Student: How does a small helical binder cover a site where leucines, methionines and a phenylalanine lie among arginines and glutamates? The target is a DUF615 domain-containing protein from Betaproteobacteria, possibly just one domain of it.

Target sequence: MIRQVTPQEAKPSKSQRKRAMNHLQDLGEALVTLRDNEFARVKLPERLRDAVVACRLIKAHEAKRRQLQYVGRVMRELDETEFRSVLLQLQKFRPVTVSKANEATPSTSSQTSMFPQAGEKTL

Starting binder: SEEERREELKMLKKMKIILEVRYPSAVEERRRAGGGEKEEIEEIIRDLRAQLAFITDQINELQ

This is the structural model for those sequences.
Amino acid sequence: MIRQVTPQEAKPSKSQRKRAMNHLQDLGEALVTLRDNEFARVKLPERLRDAVVACRLIKAHEAKRRQLQYVGRVMRELDETEFRSVLLQLQKFRPVTVSKANEATPSTSSQTSMFPQAGEKTL
Amino acid sequence: SEEERREELKMLKKMKIILEVRYPSAVEERRRAGGGEKEEIEEIIRDLRAQLAFITDQINELQ
């Protein structure tokens, strides 16, 4: 009775979406973890820069996680031109080989995502 | 729901932009790389291409 749908309708589309979502996570994390001299050279929209600066200064784990979620919200609200500009600047410091997030290692999976899945609005 | 669809579309478009920026960067890194590093970048390029194709299809279905 139970059909195994993995071969037909359970295509790796969710895996592709998850890997693409990992790029968004990677971007926010990269902004927070840039070296000070690298961060000084990026030009960010003021709201995004303020959010990232605040996050970089937080040491307490819970507070930093919450600020990182706010950084993600600000990034979602950027228009596409602003978003592309941030990406292009960050690529100068984060070569593709360094950000091998294209293929996620087995998810260590804390659900502290800056970009919630569709249907899960936390803001 | 329509709101969920709009939010998904916004997210997919940002994912697409990330892939569109990373793909040419990976191609340029491949040109500069030698030896085993070039093979690693080839794998990254293959995966970026697959992700971009999938995300583009999803955007088209939702529009």
């Amino acid at each position: 009775m139970i059909r195994q749908v993995t071969p037909q309708e359970a295509k790796p589309s969710k895996s592709q979406r998850k890997r693409a979502m990992n790029h968004l996570q990677d971007l926010g994390e990269a902004l927070v973890t840039l070296r000070d001299n690298e961060f000084a050279r990026v030009k960010l929209p003021e709201r995004l820069r303020d959010a990232v600066v605040a996050c970089r200064l937080i040491k307490a784990h819970e507070a930093k996680r919450r600020q990182l979620q706010y950084v993600g919200r600000v990034m979602r609200e950027l228009d596409e031109t602003e978003f592309r500009s941030v990406l292009l600047q960050l690529q100068k410091f984060r070569p593709v080989t360094v950000s091998k997030a294209n293929e996620a290692t087995p998810s260590t999976s804390s659900q502290t995502s800056m970009f919630p899945q569709a249907g899960e609005k936390t803001l | 729901s329509e709101e969920e669809r709009r939010e998904e579309l916004k997210m997919l478009k940002k994912m697409k932009i990330i892939l569109e920026v990373r793909y040419p960067s990976a191609v340029e890194e491949r040109r500069r790389a030698g030896g085993g590093e070039k093979e690693e970048i080839e794998e990254i390029i293959r995966d970026l291409r697959a992700q971009l194709a999938f995300i583009t299809d999803q955007i088209n279905e939702l529009q």

Tutor: It has to bury greasy surface while leaving charged groups access to water or a partner. Its first helix lies along target L24, F83 and L87, and its second passes target Q16 and R19. All structures and binding outcomes here come from a prediction model and are not measurements.

Student: What happens when the binder takes S25G, I44P and I55M?

Tutor: The modelled interaction gets weaker. G25 loses serine's hydrogen bond to target Q91, P44 moves from target V96 to V98, and M55 leaves target A20. Glycine and proline both tend to destabilize helices, which may contribute.

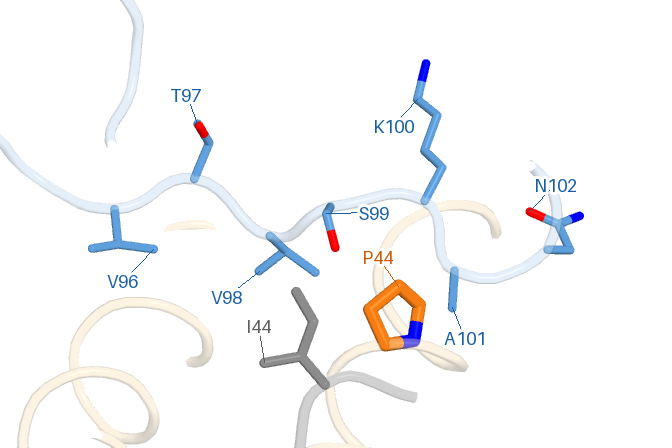
I44P near target V96 and V98, with the old side chain gray, the new one orange and target residues blue. Dashes in these pictures mark polar contacts in a single prediction; a bond that most other predictions lack is treated as absent in the text.

Student: Back on the starting binder, what about E4W, E8D and R22L?

Tutor: Predicted affinity is lower. W4 reaches target R17, and D8 keeps the salt bridge to it. L22 trades arginine's hydrogen bond to target H23 for contact with target V96 and M114. The new greasy contacts apparently don't offset what is lost as the binder moves.

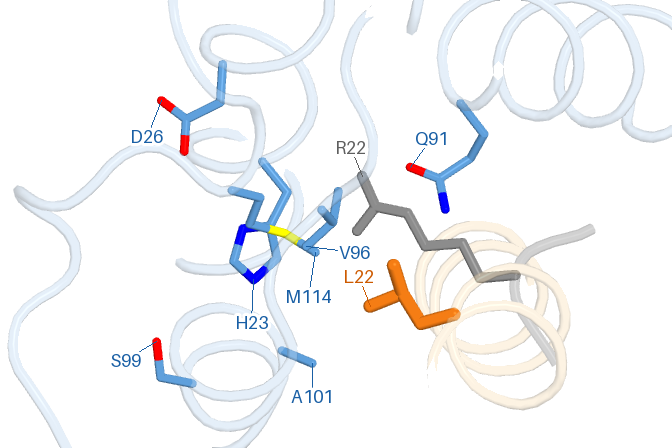
R22L with target H23, V96 and M114.

Student: And E8M, A26D and A50G?

Tutor: They are predicted to be tolerated, with no gain. M8 lies against target S13 and R17 in place of the salt bridge, suggesting that this charge pair is dispensable. D26 leaves target V96, and G50 gives up only a faint contact with target Q16.

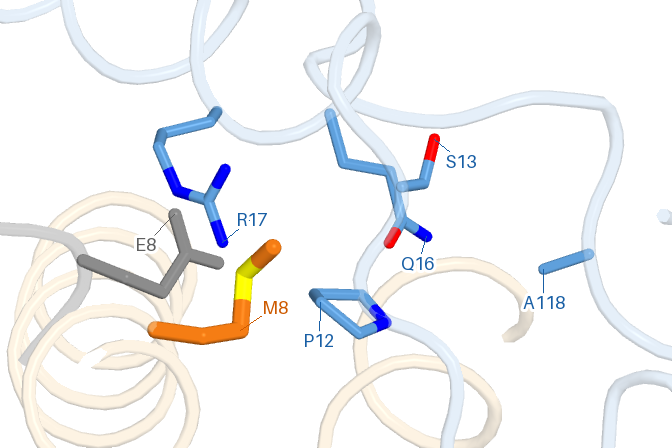
E8M beside target S13 and R17.

Student: How do E20D, E29L and F54L fare?

Tutor: The design ranks about level with the start. The shorter D20 loses the salt bridge to target R84, L29 stays by target V96, and L54 only grazes target Q16. Binder I18 picks up target L27 as the helices resettle, perhaps compensating.

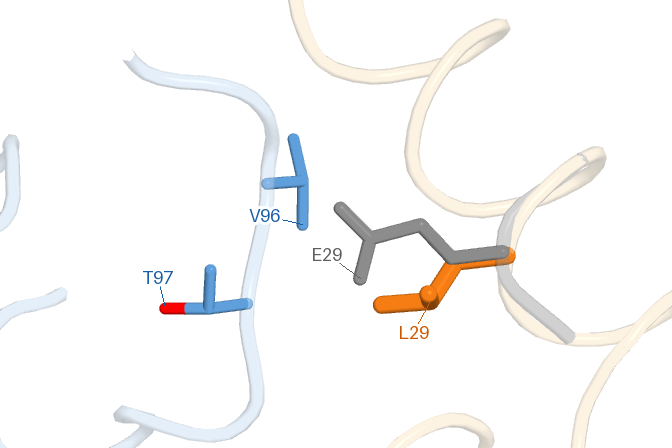
E29L near target V96 and T97, with the old binder laid onto the new pose.

Student: Next come E8Q, V21L and E29M.

Tutor: Predicted affinity is much lower. Q8 cannot form the salt bridge with target R17, L21 keeps target L87 and Q91 but loses L88, and M29 moves to target V98. Leucine may fit valine's space poorly, though nothing separates its effect from the others.

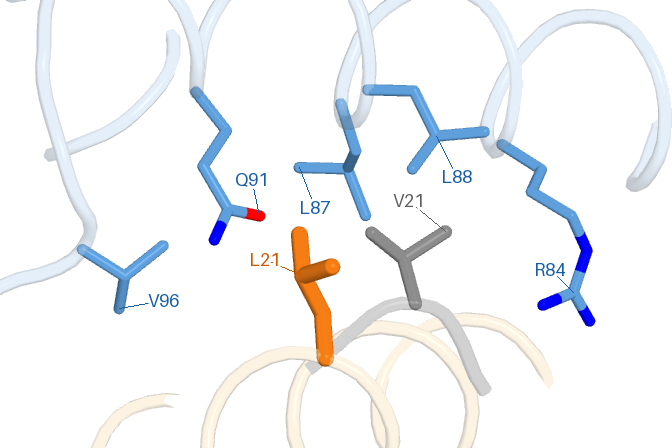
V21L among target L87, L88 and Q91.

Student: What do E7D and Q51F do?

Tutor: The pair is predicted to be very damaging. Binder position 7 makes no lasting contact either way. Q51 hydrogen-bonds with target Q16, A20 and H23, whereas F51 merely rests against Q16. A rigid nonpolar ring probably suits this polar spot badly.

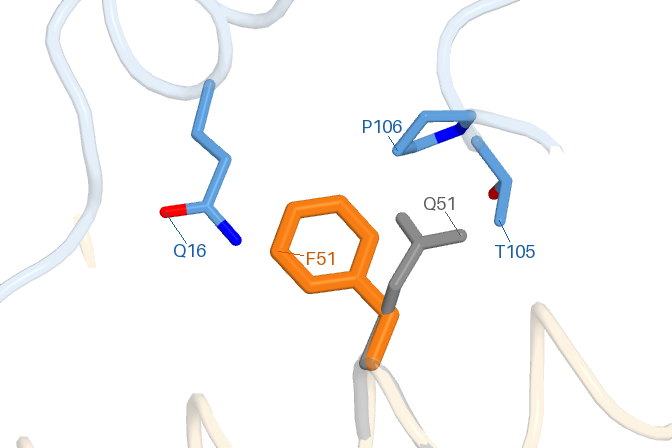
Q51F near target Q16, with the old binder laid onto the new pose.

Student: What about the smaller side chains of M11G, E29D and Q51N?

Tutor: This design ranks lower. G11 has no side chain to cover target M21 and R76, D29 leaves target P95 and V96, and N51 only brushes target Q16. Each shortening removes contact, so the cost may be shared.

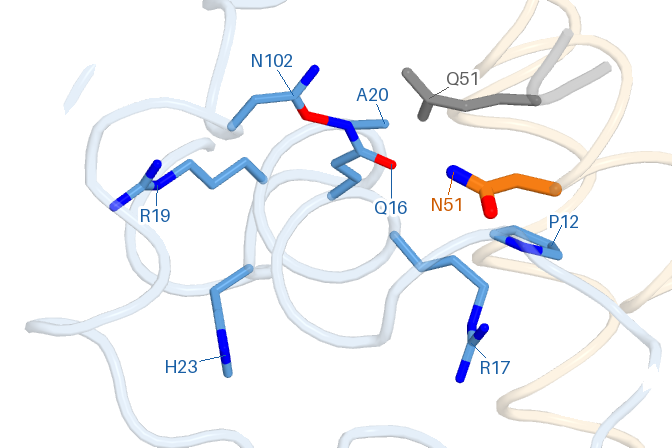
Q51N with target Q16, R19, A20 and H23.

Student: And E4D with M11F?

Tutor: The modelled interaction is essentially unchanged. Binder position 4 stays clear of the target. F11 keeps methionine's contacts with target M21 and R76 and adds L24, so there seems to be room for a ring, but no reward.

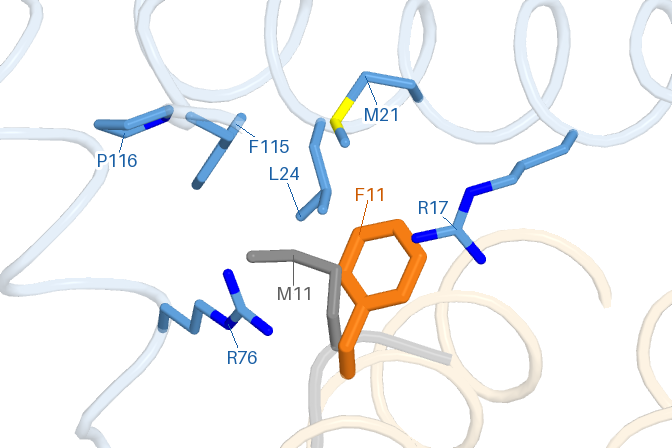
M11F against target M21, L24 and R76.

Student: What follows from K14E and L19N?

Tutor: The modelled interaction gets much weaker. Binder K14 lies along target R76 and F83 and hydrogen-bonds to the backbone of target R76 and L78. E14 keeps only F83, and its carboxylate cannot donate hydrogen bonds to backbone carbonyls. N19 loses a marginal contact with target H23.

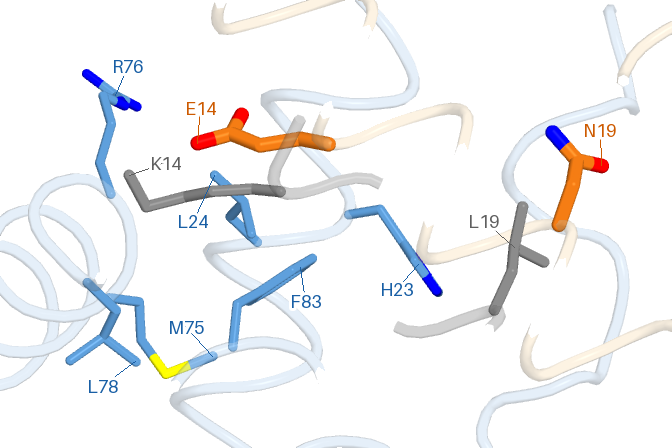
K14E and L19N with target H23, R76, L78 and F83.

Student: Suppose K14E comes with A26S and I55V.

Tutor: That also ranks far lower. E14 now forms a salt bridge with target R76, but lysine's backbone hydrogen bonds are gone. S26 leaves target V96 and V55 leaves target A20. An attractive charge pair does not guarantee a favorable prediction.

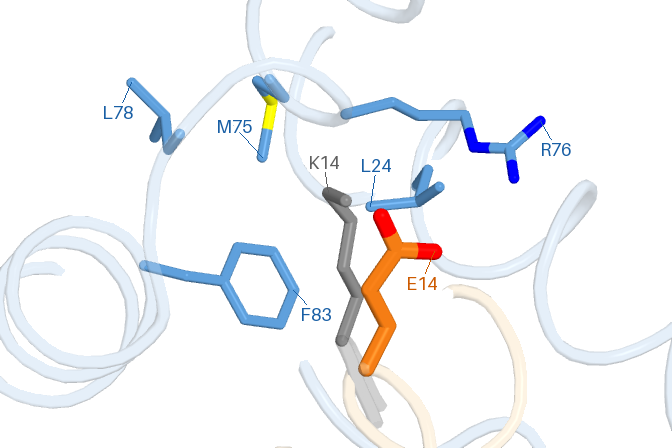
K14E beside target R76, L78 and F83.

Student: And K14E with just A26V?

Tutor: Predicted affinity is again much lower. E14 pairs with target R76, while V26 exchanges target V96 for a faint touch on V98. K14E never appears alone, but it is common to these last three large drops. I infer that a carboxylate is unwelcome beside target F83 and the nearby backbone carbonyls.

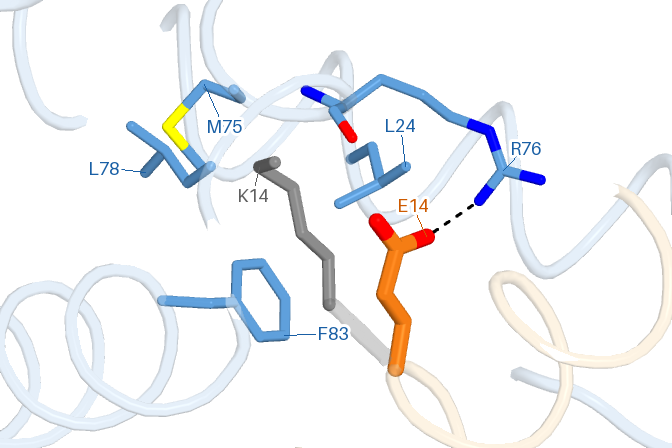
K14E with target L24, R76 and F83.

Student: How about I18L, R22N and Q51S?

Tutor: Together they are predicted to be severely damaging. Binder I18 fits among target H23, L24, F83 and L87, while L18 retains only L87. N22 loses the hydrogen bond to target H23, and S51 loses its contacts altogether. Leucine and isoleucine branch differently, which may matter in a snug site.

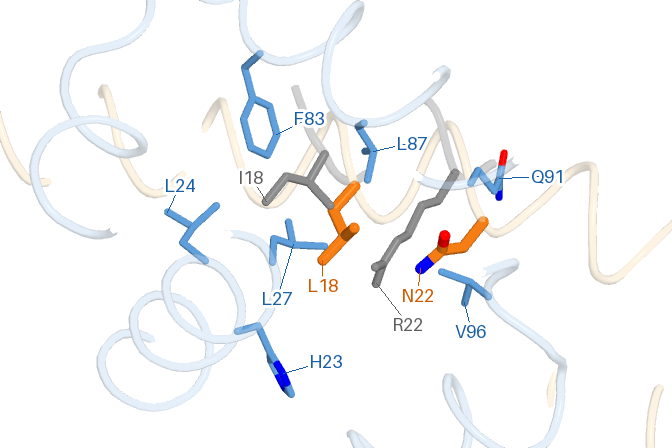
I18L and R22N among target H23, L24, F83 and L87.

Student: What do you make of I17F and I44Q?

Tutor: They leave predicted affinity about where it is. F17 keeps target F83, R84 and L87, exchanging E80 for L88. Q44 leaves target V96 and hydrogen-bonds to the backbone of target V98. Binder E20 loses its salt bridge to target R84, so gains and losses may cancel.

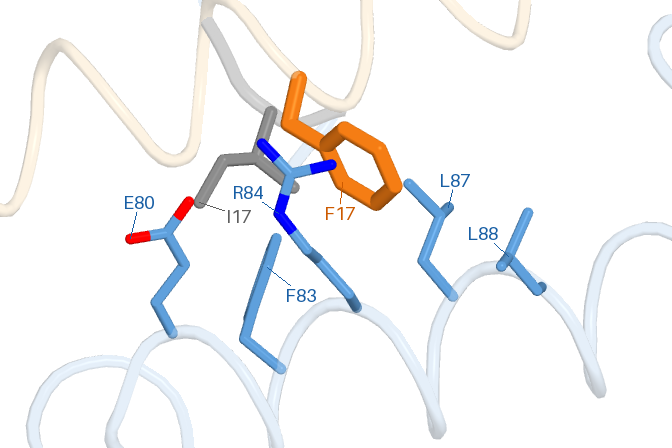
I17F beside target F83, R84, L87 and L88.

Student: Then D47F, Q51E and I55V?

Tutor: These are predicted to be tolerated, ranking about the same. F47 gives up the salt bridge to target R19, and E51 takes it over, while V55 leaves target A20. Glutamine's original hydrogen bonds therefore look replaceable.

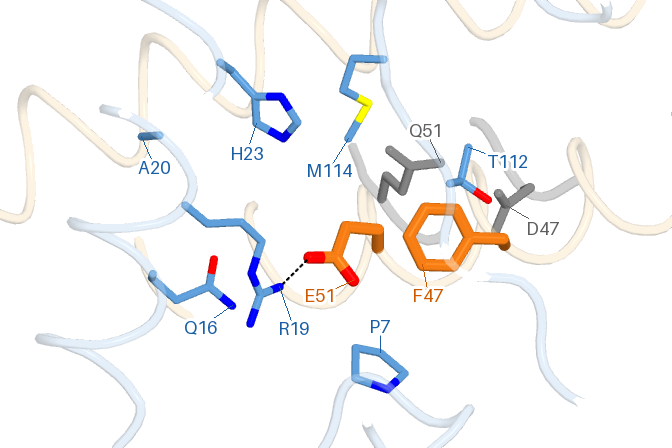
Q51E and D47F near target R19, H23 and M114.

Student: What about K14M, E29P and L48T?

Tutor: The ranking hardly moves. M14 lacks lysine's hydrogen bonds but lies against target L24, R76 and F83, hinting that a nonpolar chain can serve here. P29 leaves target P95 and V96, and T48 remains peripheral. The binder adopts a different pose, so the comparison needs caution.

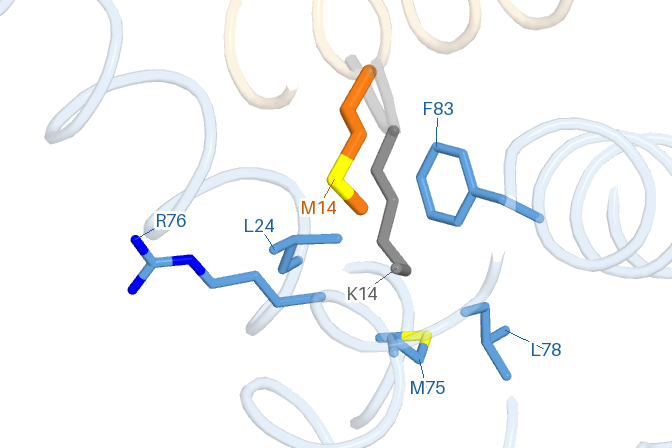
K14M with target L24, R76 and F83.

Student: And I17Q, E37I and I41R?

Tutor: The design ranks far lower, and its placement is too uncertain to describe new contacts. In the starting binder, I17 covers target F83 and L87, while E37 and I41 lie near target T97. Making position 17 polar is a plausible cause, but remains a guess.

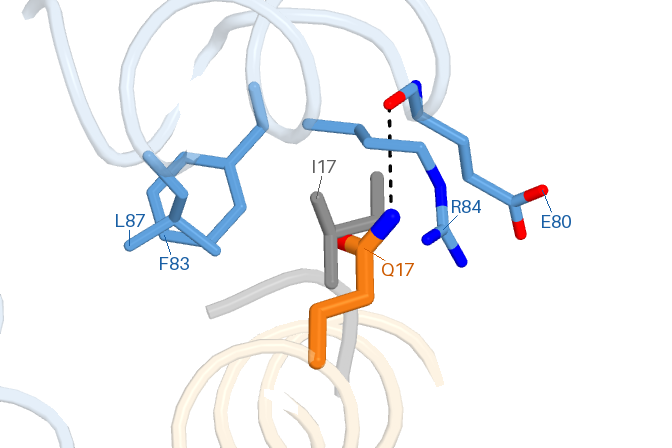
I17Q with target E80, F83, R84 and L87.

Student: Still on the starting binder, what do K14L and I17V do?

Tutor: The modelled interaction gets stronger, making this the best design so far. L14 keeps target R76 and F83 without burying a charge, and binder K10 now hydrogen-bonds to the backbone of target L78. V17 keeps target E80, F83 and R84 but releases L87. Leucine may cover the greasy patch while K10 assumes the polar role, though either mutation could be responsible.

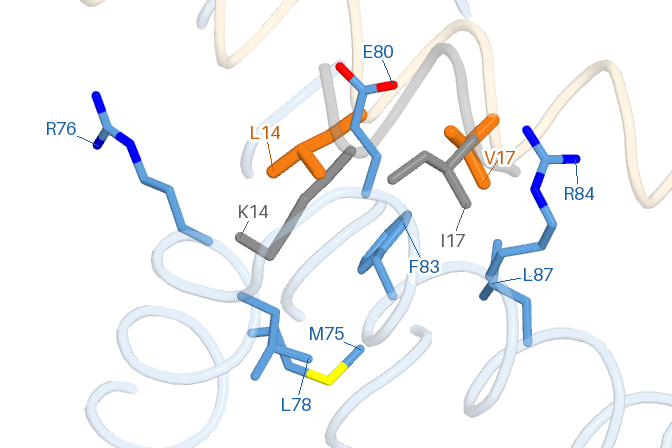
K14L and I17V with target R76, L78, E80, F83 and R84.

Student: Keeping those two, what if we add K10I, E29L and D47Y?

Tutor: Predicted affinity falls far below that of the best design so far. I10 loses lysine's contact with target E77 and its hydrogen bond to target L78. L29 lies against target V96 and T97, and Y47 gains a hydrogen bond to target R19. Binder M11 and M15 both leave target L24. The drop fits a useful role for K10, without isolating it.

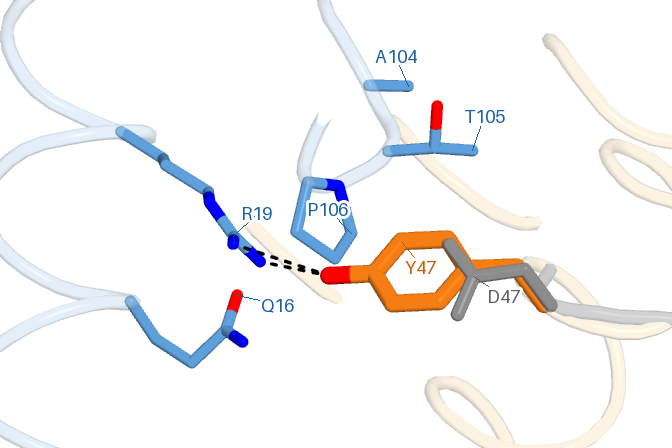
D47Y near target R19 and T105, with the old binder laid onto the new pose.

Student: What if the K14L and I17V design takes E8M, M11L and Q51R instead?

Tutor: That is predicted to be advantageous, and it becomes the best design so far. M8 rests against target P12 and R17, which glutamate only grazes. L11 keeps target A20 and R76, leaving M21 and L24 for R17. Position 51, which in the parent has moved to target S113, M114 and F115, now meets target A104. Binder Q58 gains a hydrogen bond to the backbone of target A10. Better coverage of the target's early residues may help, but the contacts don't single out one mutation.

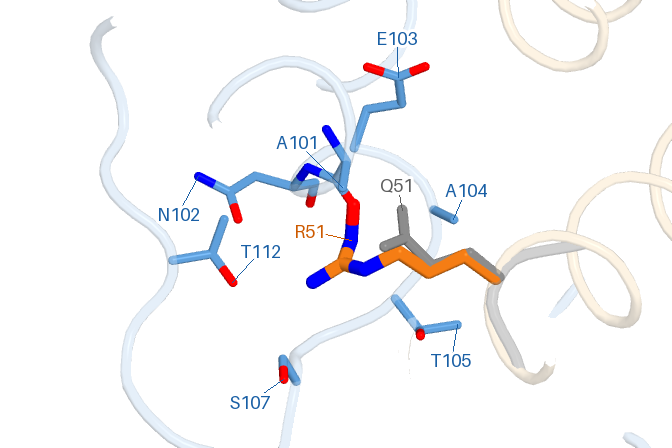
Q51R near target A104, with the old binder laid onto the new pose.

Student: Which design is best overall?

Tutor: That last one, carrying E8M, M11L, K14L, I17V and Q51R. It ranks far higher than the start, and its interface is predicted with confidence.

Final binder: SEEERREMLKLLKLMKVILEVRYPSAVEERRRAGGGEKEEIEEIIRDLRARLAFITDQINELQ

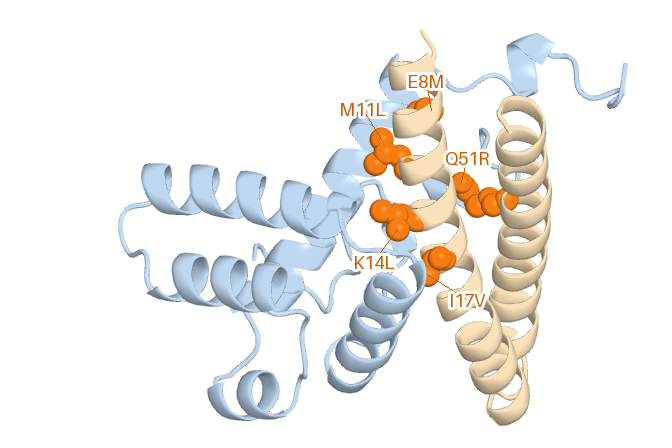
The whole final complex, with the target pale blue, the binder pale orange and side chains that differ from the start as orange spheres.

Student: So what does this target want from a binder?

Tutor: The predictions favor a nonpolar stripe along the first helix. Binder L11 and M15 cover target A20, L14 and I18 meet target F83 and the neighboring leucines, V17 lies by target F83 and R84, and V21 meets target L87 and L88. Moderate aliphatic side chains suit this stripe, since rings at 11 or 17 come with no gain. Binder M8 extends it to target P12 and R17.

Polar groups are favored around the edge: binder K10 at the backbone of target L78, E7 with target R17, E20 with target R84, and S25 with target Q91. On the second helix, F54 lies against target E9 and A10, D57 pairs with target R3, and Q58 hydrogen-bonds to target A10 and Q16. Position 51 fares best with a long polar or charged side chain.

The predictions argue most consistently against glutamate at 14. Designs also rank lower with glycine at 11, glutamine at 17, isoleucine at 10, leucine at 18 or 21, a replacement for R22, or a short or aromatic residue at 51. Each of those comes alongside other mutations, so these warnings remain inferences.